# Mutating a nanobody against an Alkalicoccobacillus thioredoxin

The target, a thioredoxin family protein from Alkalicoccobacillus (possibly a single domain of it): MIELTAGQIEHRLQEKQELFILFVYTPLCGTCKRAASMLEILEQTYDQLELGQLNINHYPQFAQKWHIQSVPCLLVFQKGLGTKRVYAFHSIPALYSLLEPYVKRDKHVLTIKGE

The starting nanobody, numbered sequentially along the chain: QVQLVESGGGLVQAGGSLRLSCTASGRISSIDITAWFRQAPGKEREFLATVEWSDGFTYYMDSVKGRFTISRDKGKNTVYLQMDSLKPEDTAVYYCTAVVAGPGLVVYWGQGTQVTVSS

Here is the predicted structure of the unmutated complex.
Amino acid sequence: MIELTAGQIEHRLQEKQELFILFVYTPLCGTCKRAASMLEILEQTYDQLELGQLNINHYPQFAQKWHIQSVPCLLVFQKGLGTKRVYAFHSIPALYSLLEPYVKRDKHVLTIKGE
Amino acid sequence: QVQLVESGGGLVQAGGSLRLSCTASGRISSIDITAWFRQAPGKEREFLATVEWSDGFTYYMDSVKGRFTISRDKGKNTVYLQMDSLKPEDTAVYYCTAVVAGPGLVVYWGQGTQVTVSS
Repeated sequence: MIELTAGQIEHRLQEKQELFILFVYTPLCGTCKRAASMLEILEQTYDQLELGQLNINHYPQFAQKWHIQSVPCLLVFQKGLGTKRVYAFHSIPALYSLLEPYVKRDKHVLTIKGE
Repeated sequence: QVQLVESGGGLVQAGGSLRLSCTASGRISSIDITAWFRQAPGKEREFLATVEWSDGFTYYMDSVKGRFTISRDKGKNTVYLQMDSLKPEDTAVYYCTAVVAGPGLVVYWGQGTQVTVSS
């Protein structure tokens, strides 16, 4: 996942990307670490998928604007609009089921990363 | 730096069993989760299963649940995939992966091992 600032996130939202997925975390959160590792595996499945991540400790105004109630949190944006919010990171198969409808709408052809 | 080397692939008859191994070397103390993927010719890459390194907790996709078992041996720095009740549709290259903690998370891949299931 790529580490982003609130300013970089706002810029991406203004670009109205077809799909933008953001993981919101804190560094000393055990459940956030587990969720991040699950999302790294998920990111490997879809070659064109790049997840952003945000350390919310540095951006309390972002938490207020987007009504982040707790961490870990996954936000799905479509064309700059928040369309899905996830607080429950039960399993990797459950995350696949939640995200598959959004990823399959992407017009890019999925390929295997060679690295 | 982490290197992953798969072994145990080969040709097996339908209904048979095969055990894949993946041995990690290098900076392995920071391994967080390991996973198996597969890819058949002309198909998309498929996630199969994971095991958490610290507690051994496992997750399976429905396509392999009940037939495949992932496990790890921390003493040998090895993750296993026990494949039972094999079907021709299980024919693929099988890849080992590891998520390694550092300043961030890094994912390492093995080179793959071929599994061929004959009818």

Every structure and binding effect described here is computed rather than measured.

## 1. E52Y/L105N

Should we expect E52Y/L105N to boost binding? No, the prediction is a decline. In the starting nanobody, E52 in CDR2 forms a salt bridge with the target's R34, and L105 in CDR3 packs against the target's A36, S37 and E40. Tyrosine gives up the charge, and asparagine replaces a greasy side chain with a polar one. The model finds no convincing pose, so either could be responsible. The starting design remains the incumbent, the best so far and the base for the next mutations.

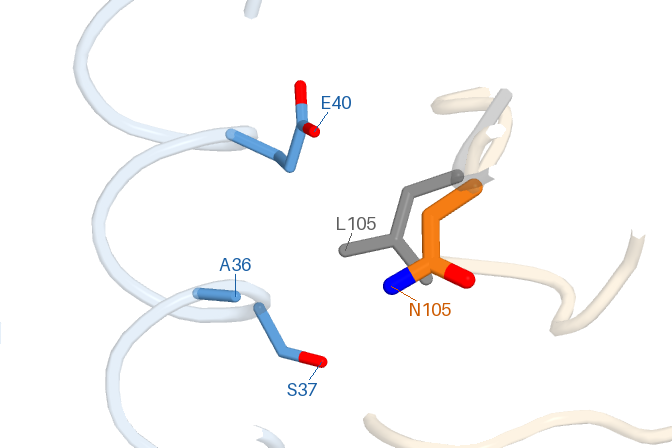
L105N beside the target's A36, S37 and E40, with the old side chain in gray, the new one in orange and target residues in blue. Dashes in these pictures mark polar contacts in a single prediction; the discussion ignores those that don't recur across predictions.

## 2. D32Y/V107D

True or false: D32Y/V107D would raise affinity for the target. False; predicted affinity drops sharply. The binder's D32, in CDR1, hydrogen bonds to the target's S37, while V107 in CDR3 rests on the target's E40 and Q44. An aspartate beside E40 plausibly brings charge repulsion, but the variant has no reliable pose and the tyrosine may contribute too.

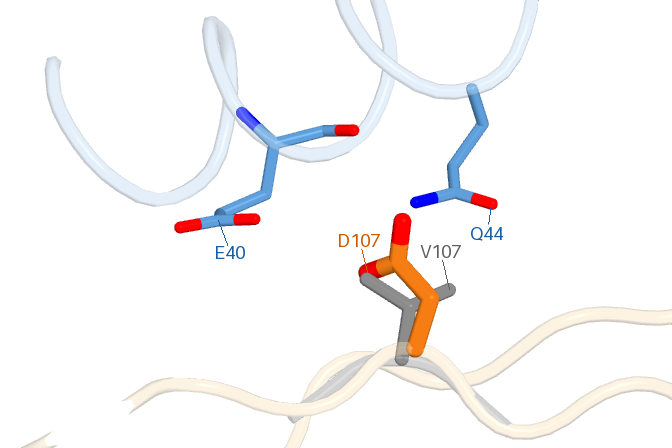
V107D near the target's E40 and Q44, with the variant laid onto the earlier design's pose.

## 3. I33V/L105W

After I33V/L105W, does the nanobody bind more or less avidly? Much less avidly, the model suggests. In CDR1, I33 leans on the target's I41, and valine shortens its reach by a carbon. Tryptophan, meanwhile, needs far more room than L105 takes up against the target's helix. Both could spoil the fit, though the prediction is too uncertain to show how.

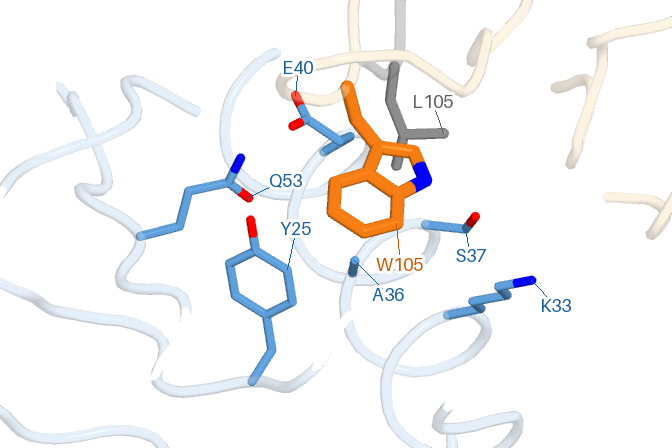
L105W with the target's Y25, K33, A36, S37, E40 and Q53.

## 4. L105Y

What is the binding outcome of L105Y alone? Predicted binding is badly impaired. The leucine's contacts with the target's A36, S37 and E40 give way to a complex the model cannot settle on. With only one mutation, the loss belongs to position 105. Together with the tryptophan design, it suggests that a large, rigid ring suits this spot poorly.

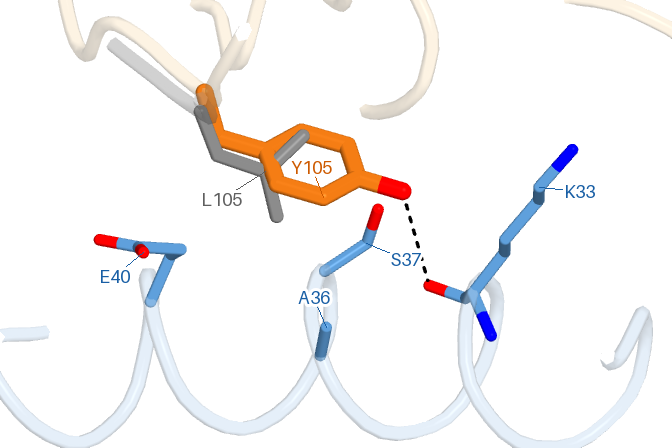
L105Y with the target's K33, A36, S37 and E40.

## 5. T50W

Is T50W a gain, a loss or neutral for binding? A predicted loss. T50 is a small CDR2 residue that touches the target's I92. Tryptophan offers more hydrophobic surface, but that helps only if there is space for it. No dependable pose emerges, and crowding is a reasonable guess at the cause.

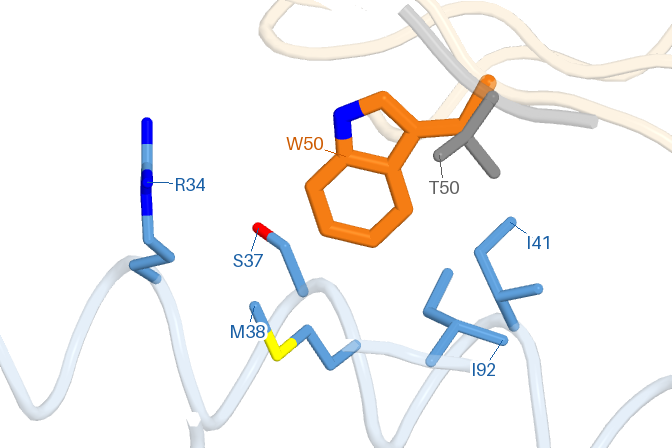
T50W among the target's R34, S37, M38, I41 and I92.

## 6. T50D/V107T

Should we expect T50D/V107T to strengthen binding? No, expect a steep decline. Aspartate puts a charge where the binder's T50 meets the target's hydrophobic I92. Threonine keeps the shape of V107 but swaps a methyl for a hydroxyl next to the target's E40 and Q44. Both contacts may dislike the added polarity, though the model cannot place this variant with confidence.

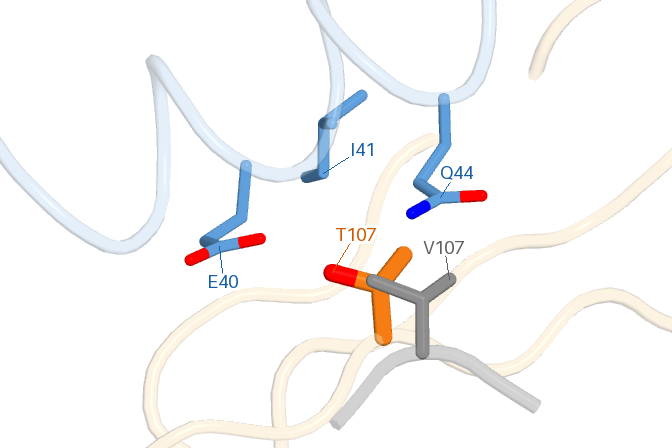
V107T beside the target's E40, I41 and Q44.

## 7. Y59L

True or false: Y59L would improve affinity. False; computed affinity falls a long way. Y59 in CDR2 does two jobs, hydrogen bonding to the target's R34 and lying against its S91 and P93. Leucine has neither the hydroxyl nor the flat ring. With no trustworthy pose for the variant, the likely reading is that it gives up tyrosine's contacts without finding replacements.

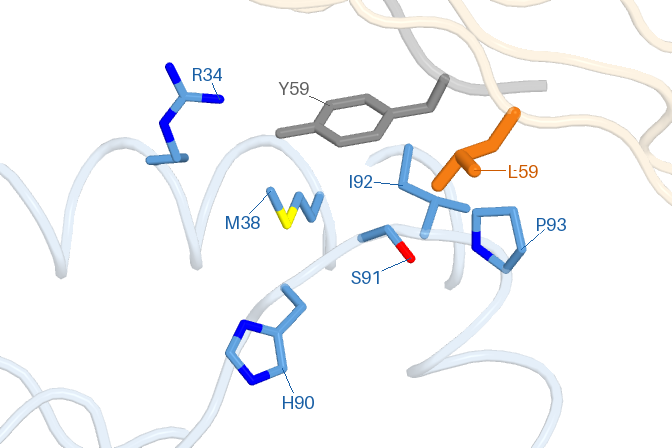
Y59L with the target's R34, M38, H90, S91, I92 and P93.

## 8. F57H/G104S

Does F57H/G104S make the nanobody bind more or less avidly? More avidly, according to the prediction. F57 in CDR2 only grazes the target's R34, and the histidine replacing it makes no lasting contact. Position 104 in CDR3 has no stable contact as either glycine or serine. The contacts do not explain the gain, and neither mutation can be credited alone. Both are carried forward in the new incumbent.

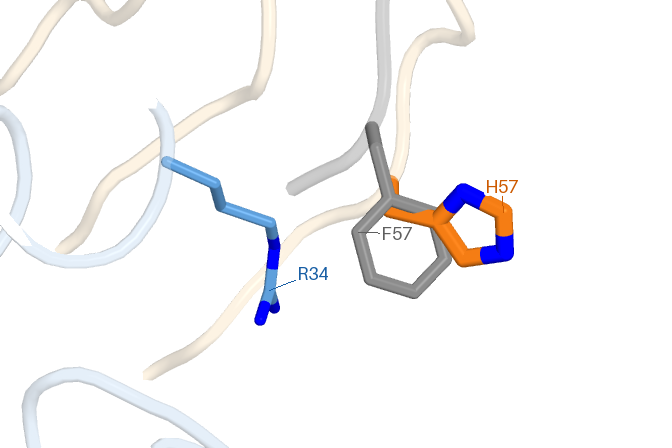
F57H near the target's R34.

## 9. V107S

How does binding fare with V107S? It is predicted to be severely impaired. The binder's valine packs on both E40 and Q44 of the target, whereas the smaller serine keeps only Q44. The effects spread: the binder's A35 loses the target's I41, and its Y59 loses the hydrogen bond to the target's R34 while picking up M38. Valine's snug shape seems to help seat the wider interface.

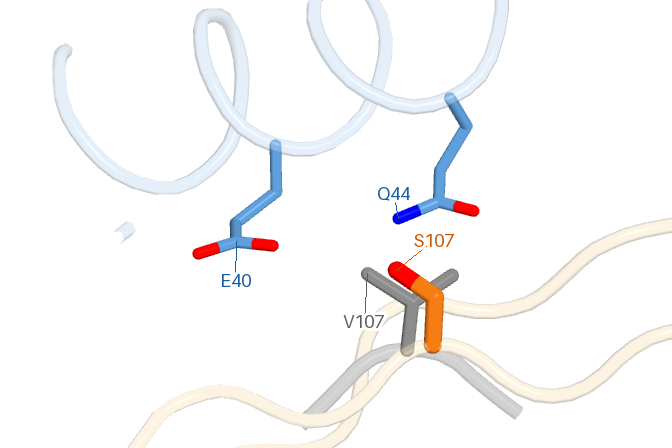
V107S beside the target's E40 and Q44.

## 10. Y59I/V107I

Gain, loss or neutral for Y59I/V107I? A large predicted loss. Isoleucine at binder position 59 cannot make tyrosine's hydrogen bond to the target's R34, and at 107 it adds a carbon against the target's E40 and Q44. The pose is unresolved. Since Y59L is costly by itself, Y59I is a natural suspect, but V107I is not cleared.

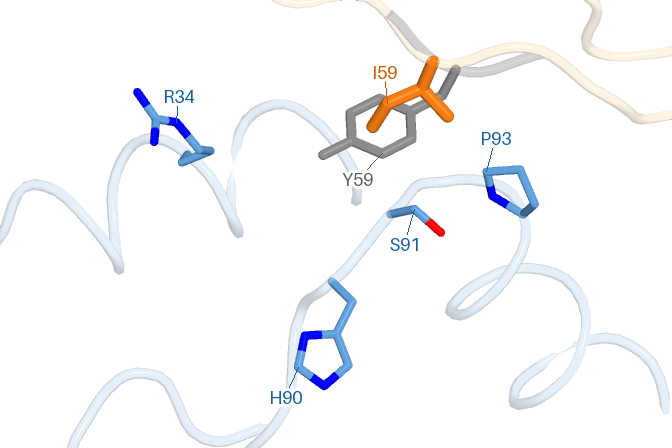
Y59I with the target's R34, H90, S91 and P93.

## 11. E52Q/Y59I

Should we expect a boost from E52Q/Y59I? No, a large decline is predicted. The binder's E52 and Y59 both engage the target's R34, through a salt bridge and a hydrogen bond respectively. Glutamine neutralizes the first partner and isoleucine removes the second. Loosening both holds on one arginine could explain why no clear binding mode appears.

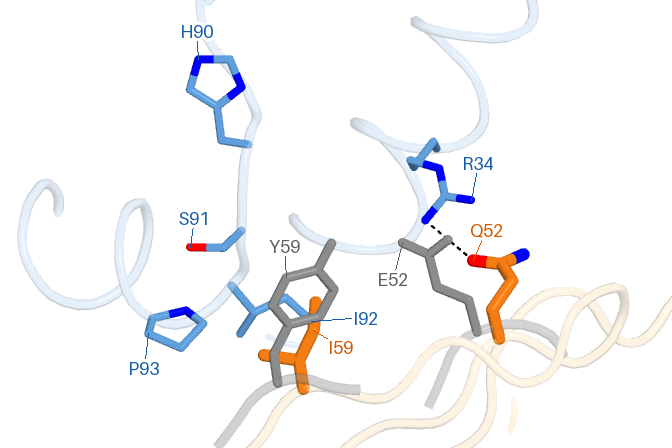
Y59I and E52Q with the target's R34, H90, S91, I92 and P93.

## 12. Y59R

True or false: Y59R would increase affinity. False; modelled affinity goes down. The binder's new arginine still lies against the target's S91 and P93, as the tyrosine does, but the hydrogen bond to the target's R34 is gone. It also brings a positive charge near that arginine. Keeping the packing is apparently not enough to make up for these changes.

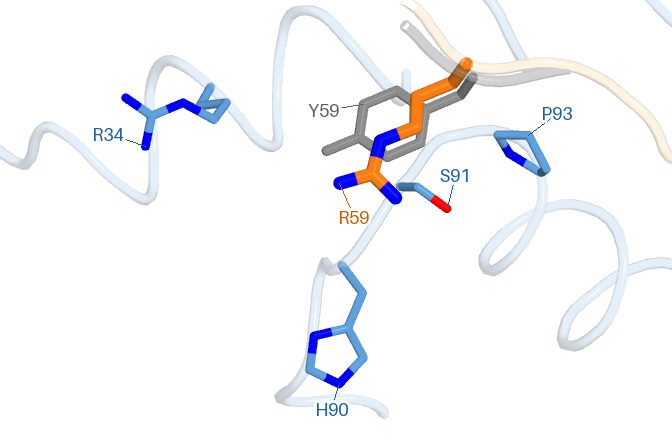
Y59R with the target's R34, H90, S91 and P93.

## 13. T50R

With T50R, is binding more or less avid? Far less avid, by the model's account. The compact threonine against the target's I92 becomes a long, charged side chain, and no credible pose remains. Tryptophan and aspartate also appear in weaker designs at this position, which suggests a tight site with little tolerance for bulk or charge.

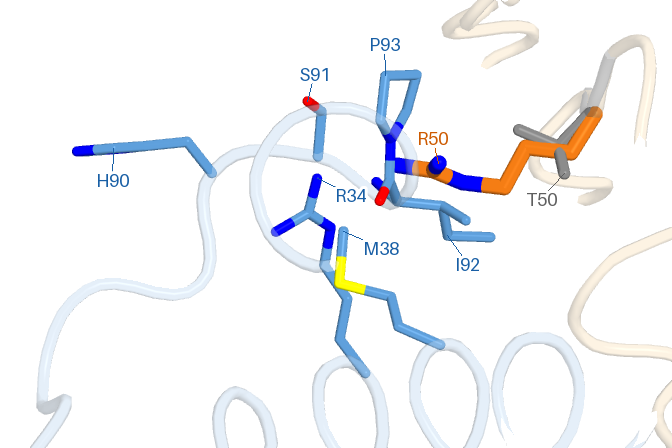
T50R laid onto the earlier design's pose, with the target's R34, M38, H90, S91, I92 and P93.

## 14. Y59M/L105K

What does Y59M/L105K do to binding? It is predicted to improve it. The binder's M59 gives up tyrosine's contacts and packs on the target's M38 and I92, hydrophobic partners that a flexible, unbranched side chain may reach more easily than leucine or isoleucine can. The binder's K105 trades leucine's packing for a salt bridge with the target's E40.

The whole pose shifts. The binder's T50 now meets the target's I41, its E52 hydrogen bonds to S37, and its D55 forms a salt bridge with R34. In exchange, the binder's D32 lets go of the target's S37, and its A35 and F37 leave I41. The credit belongs to the pair, and both mutations enter the incumbent.

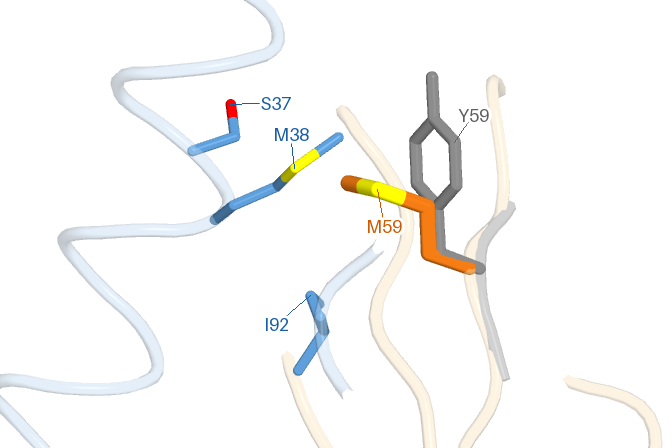
Y59M with the target's S37, M38 and I92, the old binder laid onto the new pose.

## 15. I33L/E52L

Is I33L/E52L a gain, a loss or neutral? Neutral, as predicted binding stays about level. The binder's I33 now packs on the target's S37 and E40, and leucine keeps only S37. At binder position 52, leucine still touches the target's S37 but loses glutamate's hydrogen bond to it, along with the salt bridge and packing on R34. There may be some compensation, as the binder's H57 hydrogen bonds to the target's R34 and its K105 packs on E40. The incumbent stays.

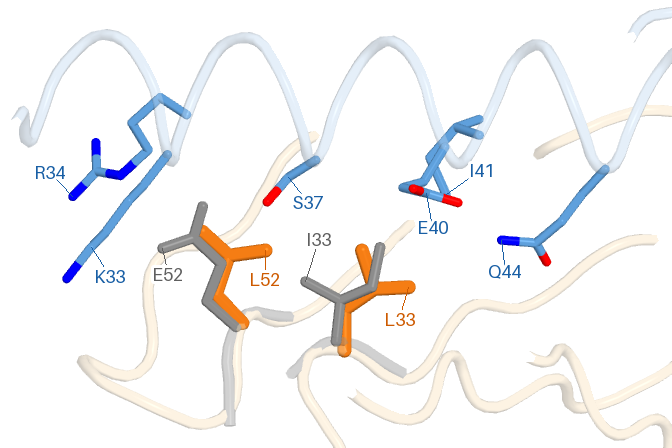
I33L and E52L with the target's K33, R34, S37, E40, I41 and Q44.

## 16. T97A/K105R

Should we expect T97A/K105R to tighten binding? No, the model points to a steep decline. Alanine removes the hydrogen bond from T97 in CDR3 to the target's Q44. The binder's R105 packs on the target's A36 and E40 but, despite its charge, does not keep lysine's salt bridge. The binder's E52 also loses its packing on the target's R34 and its hydrogen bond to S37.

New links form from the binder's D32, H57 and P103 backbone to the target's K33, R34 and Q53 respectively. They apparently do not cover the cost, which could come from either mutation.

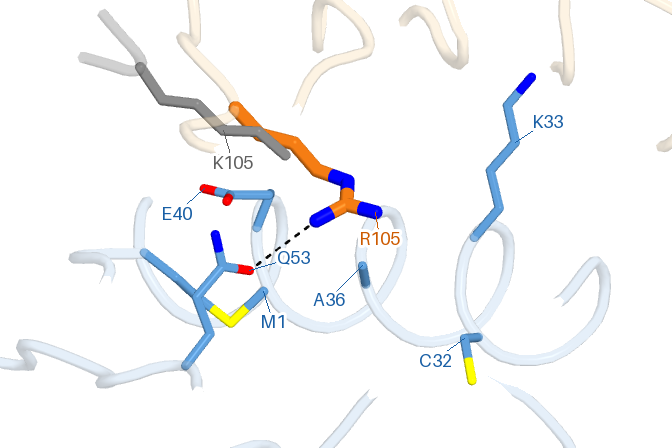
K105R with the target's M1, C32, K33, A36, E40 and Q53.

## 17. E52K/M59H

True or false: E52K/M59H would boost affinity. False; predicted affinity drops heavily. Lysine reverses the charge of the binder residue that pairs with the target's R34, while histidine puts a polar ring where the binder's M59 meets the target's M38 and I92. Repulsion and poorer packing are both plausible, but there is no firm pose to tell them apart.

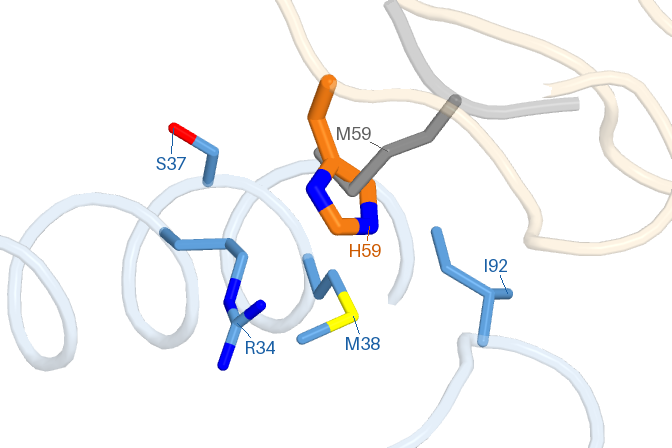
M59H with the target's R34, S37, M38 and I92.

## 18. I33L

After I33L alone, does the nanobody bind more or less avidly? More avidly, the prediction says. The binder's isoleucine packs on the target's S37 and E40, whereas leucine packs on S37 and I41. Moving the branch point along the side chain seems to exchange a charged neighbor for a better-matched hydrophobic one. I33L joins the incumbent.

This also sheds light on design 15, which differs only by E52L and shows no gain. The binder's glutamate appears to be worth keeping.

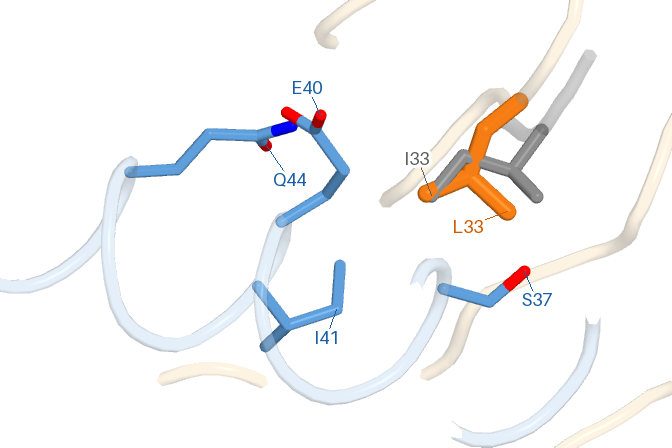
I33L with the target's S37, E40, I41 and Q44.

## 19. H57S/M59Y

What is the binding outcome of H57S/M59Y? Predicted binding is greatly impaired. The binder's H57 by now packs on the target's R34, a contact that serine loses. The restored Y59 leaves the target's M38 and I92 for its old partners, S91 and P93.

The pose shifts again. The binder's T50 moves from the target's I41 back to I92, its F37 regains I41 and its V99 packs on E40, while its E52 loses hold of S37. This looks like a partial return to the earlier arrangement, though the two mutations cannot be separated. The incumbent stays.

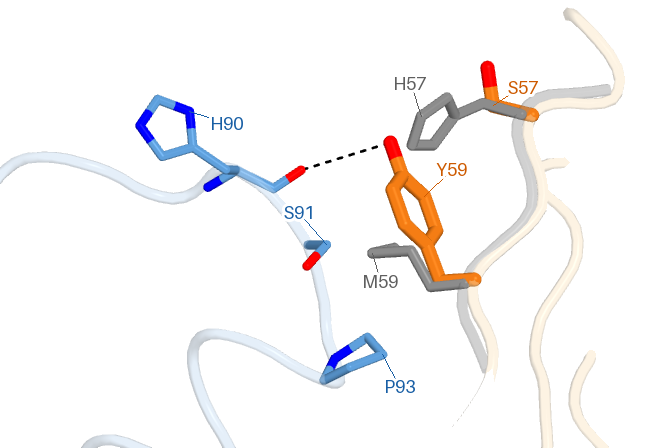
M59Y and H57S with the target's H90, S91 and P93, the old binder laid onto the new pose.

## The best design

Design 18 is the overall best, carrying I33L, F57H, Y59M, G104S and L105K. It is predicted to bind far better than the starting nanobody, with a confidently modelled interface.

Its sequence: QVQLVESGGGLVQAGGSLRLSCTASGRISSIDLTAWFRQAPGKEREFLATVEWSDGHTMYMDSVKGRFTISRDKGKNTVYLQMDSLKPEDTAVYYCTAVVAGPSKVVYWGQGTQVTVSS

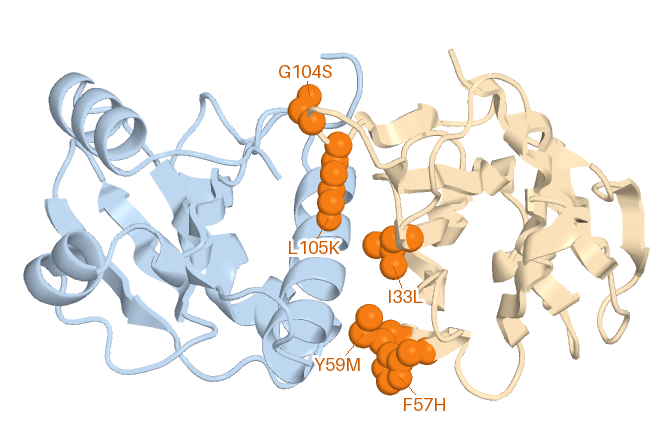
The final complex, with the target in pale blue, the binder in pale orange and the side chains that differ from the start as orange spheres.

## What this target wants

The predictions favor well-fitted, mostly hydrophobic side chains over the target's helical M38, I41, I92, P93 and Y96. The binder covers these with L33, T50 and M59, helped by framework residues F47 and M61. Leucine is preferred at 33, and position 50 does best staying small and uncharged. At 59, methionine does well in the company of K105, whereas leucine and arginine each fall short of the original tyrosine.

Around the target's K33 and R34, the models favor acidic and polar partners. The binder's E52 pairs with R34 and hydrogen bonds to S37, its D55 pairs with both basic residues, its S54 hydrogen bonds to K33 and its H57 rests on R34.

The target's Q44 is another hub, hydrogen bonded by the binder's T97 and R45 and packed by its F37, V107 and W109. Every design that replaces V107 is predicted to be much weaker, although only serine is tested alone. The framework adds salt bridges, from the binder's E44 to the target's K104 and from its R45 to D47. Lysine is the favored residue at binder position 105, but its salt bridge to the target's E40 is not among the best design's final contacts, so that explanation is tentative.

The predictions argue against aromatic rings at binder position 105, bulk or charge at 50, a smaller polar residue at 107, and giving up the negative charge that faces the target's R34.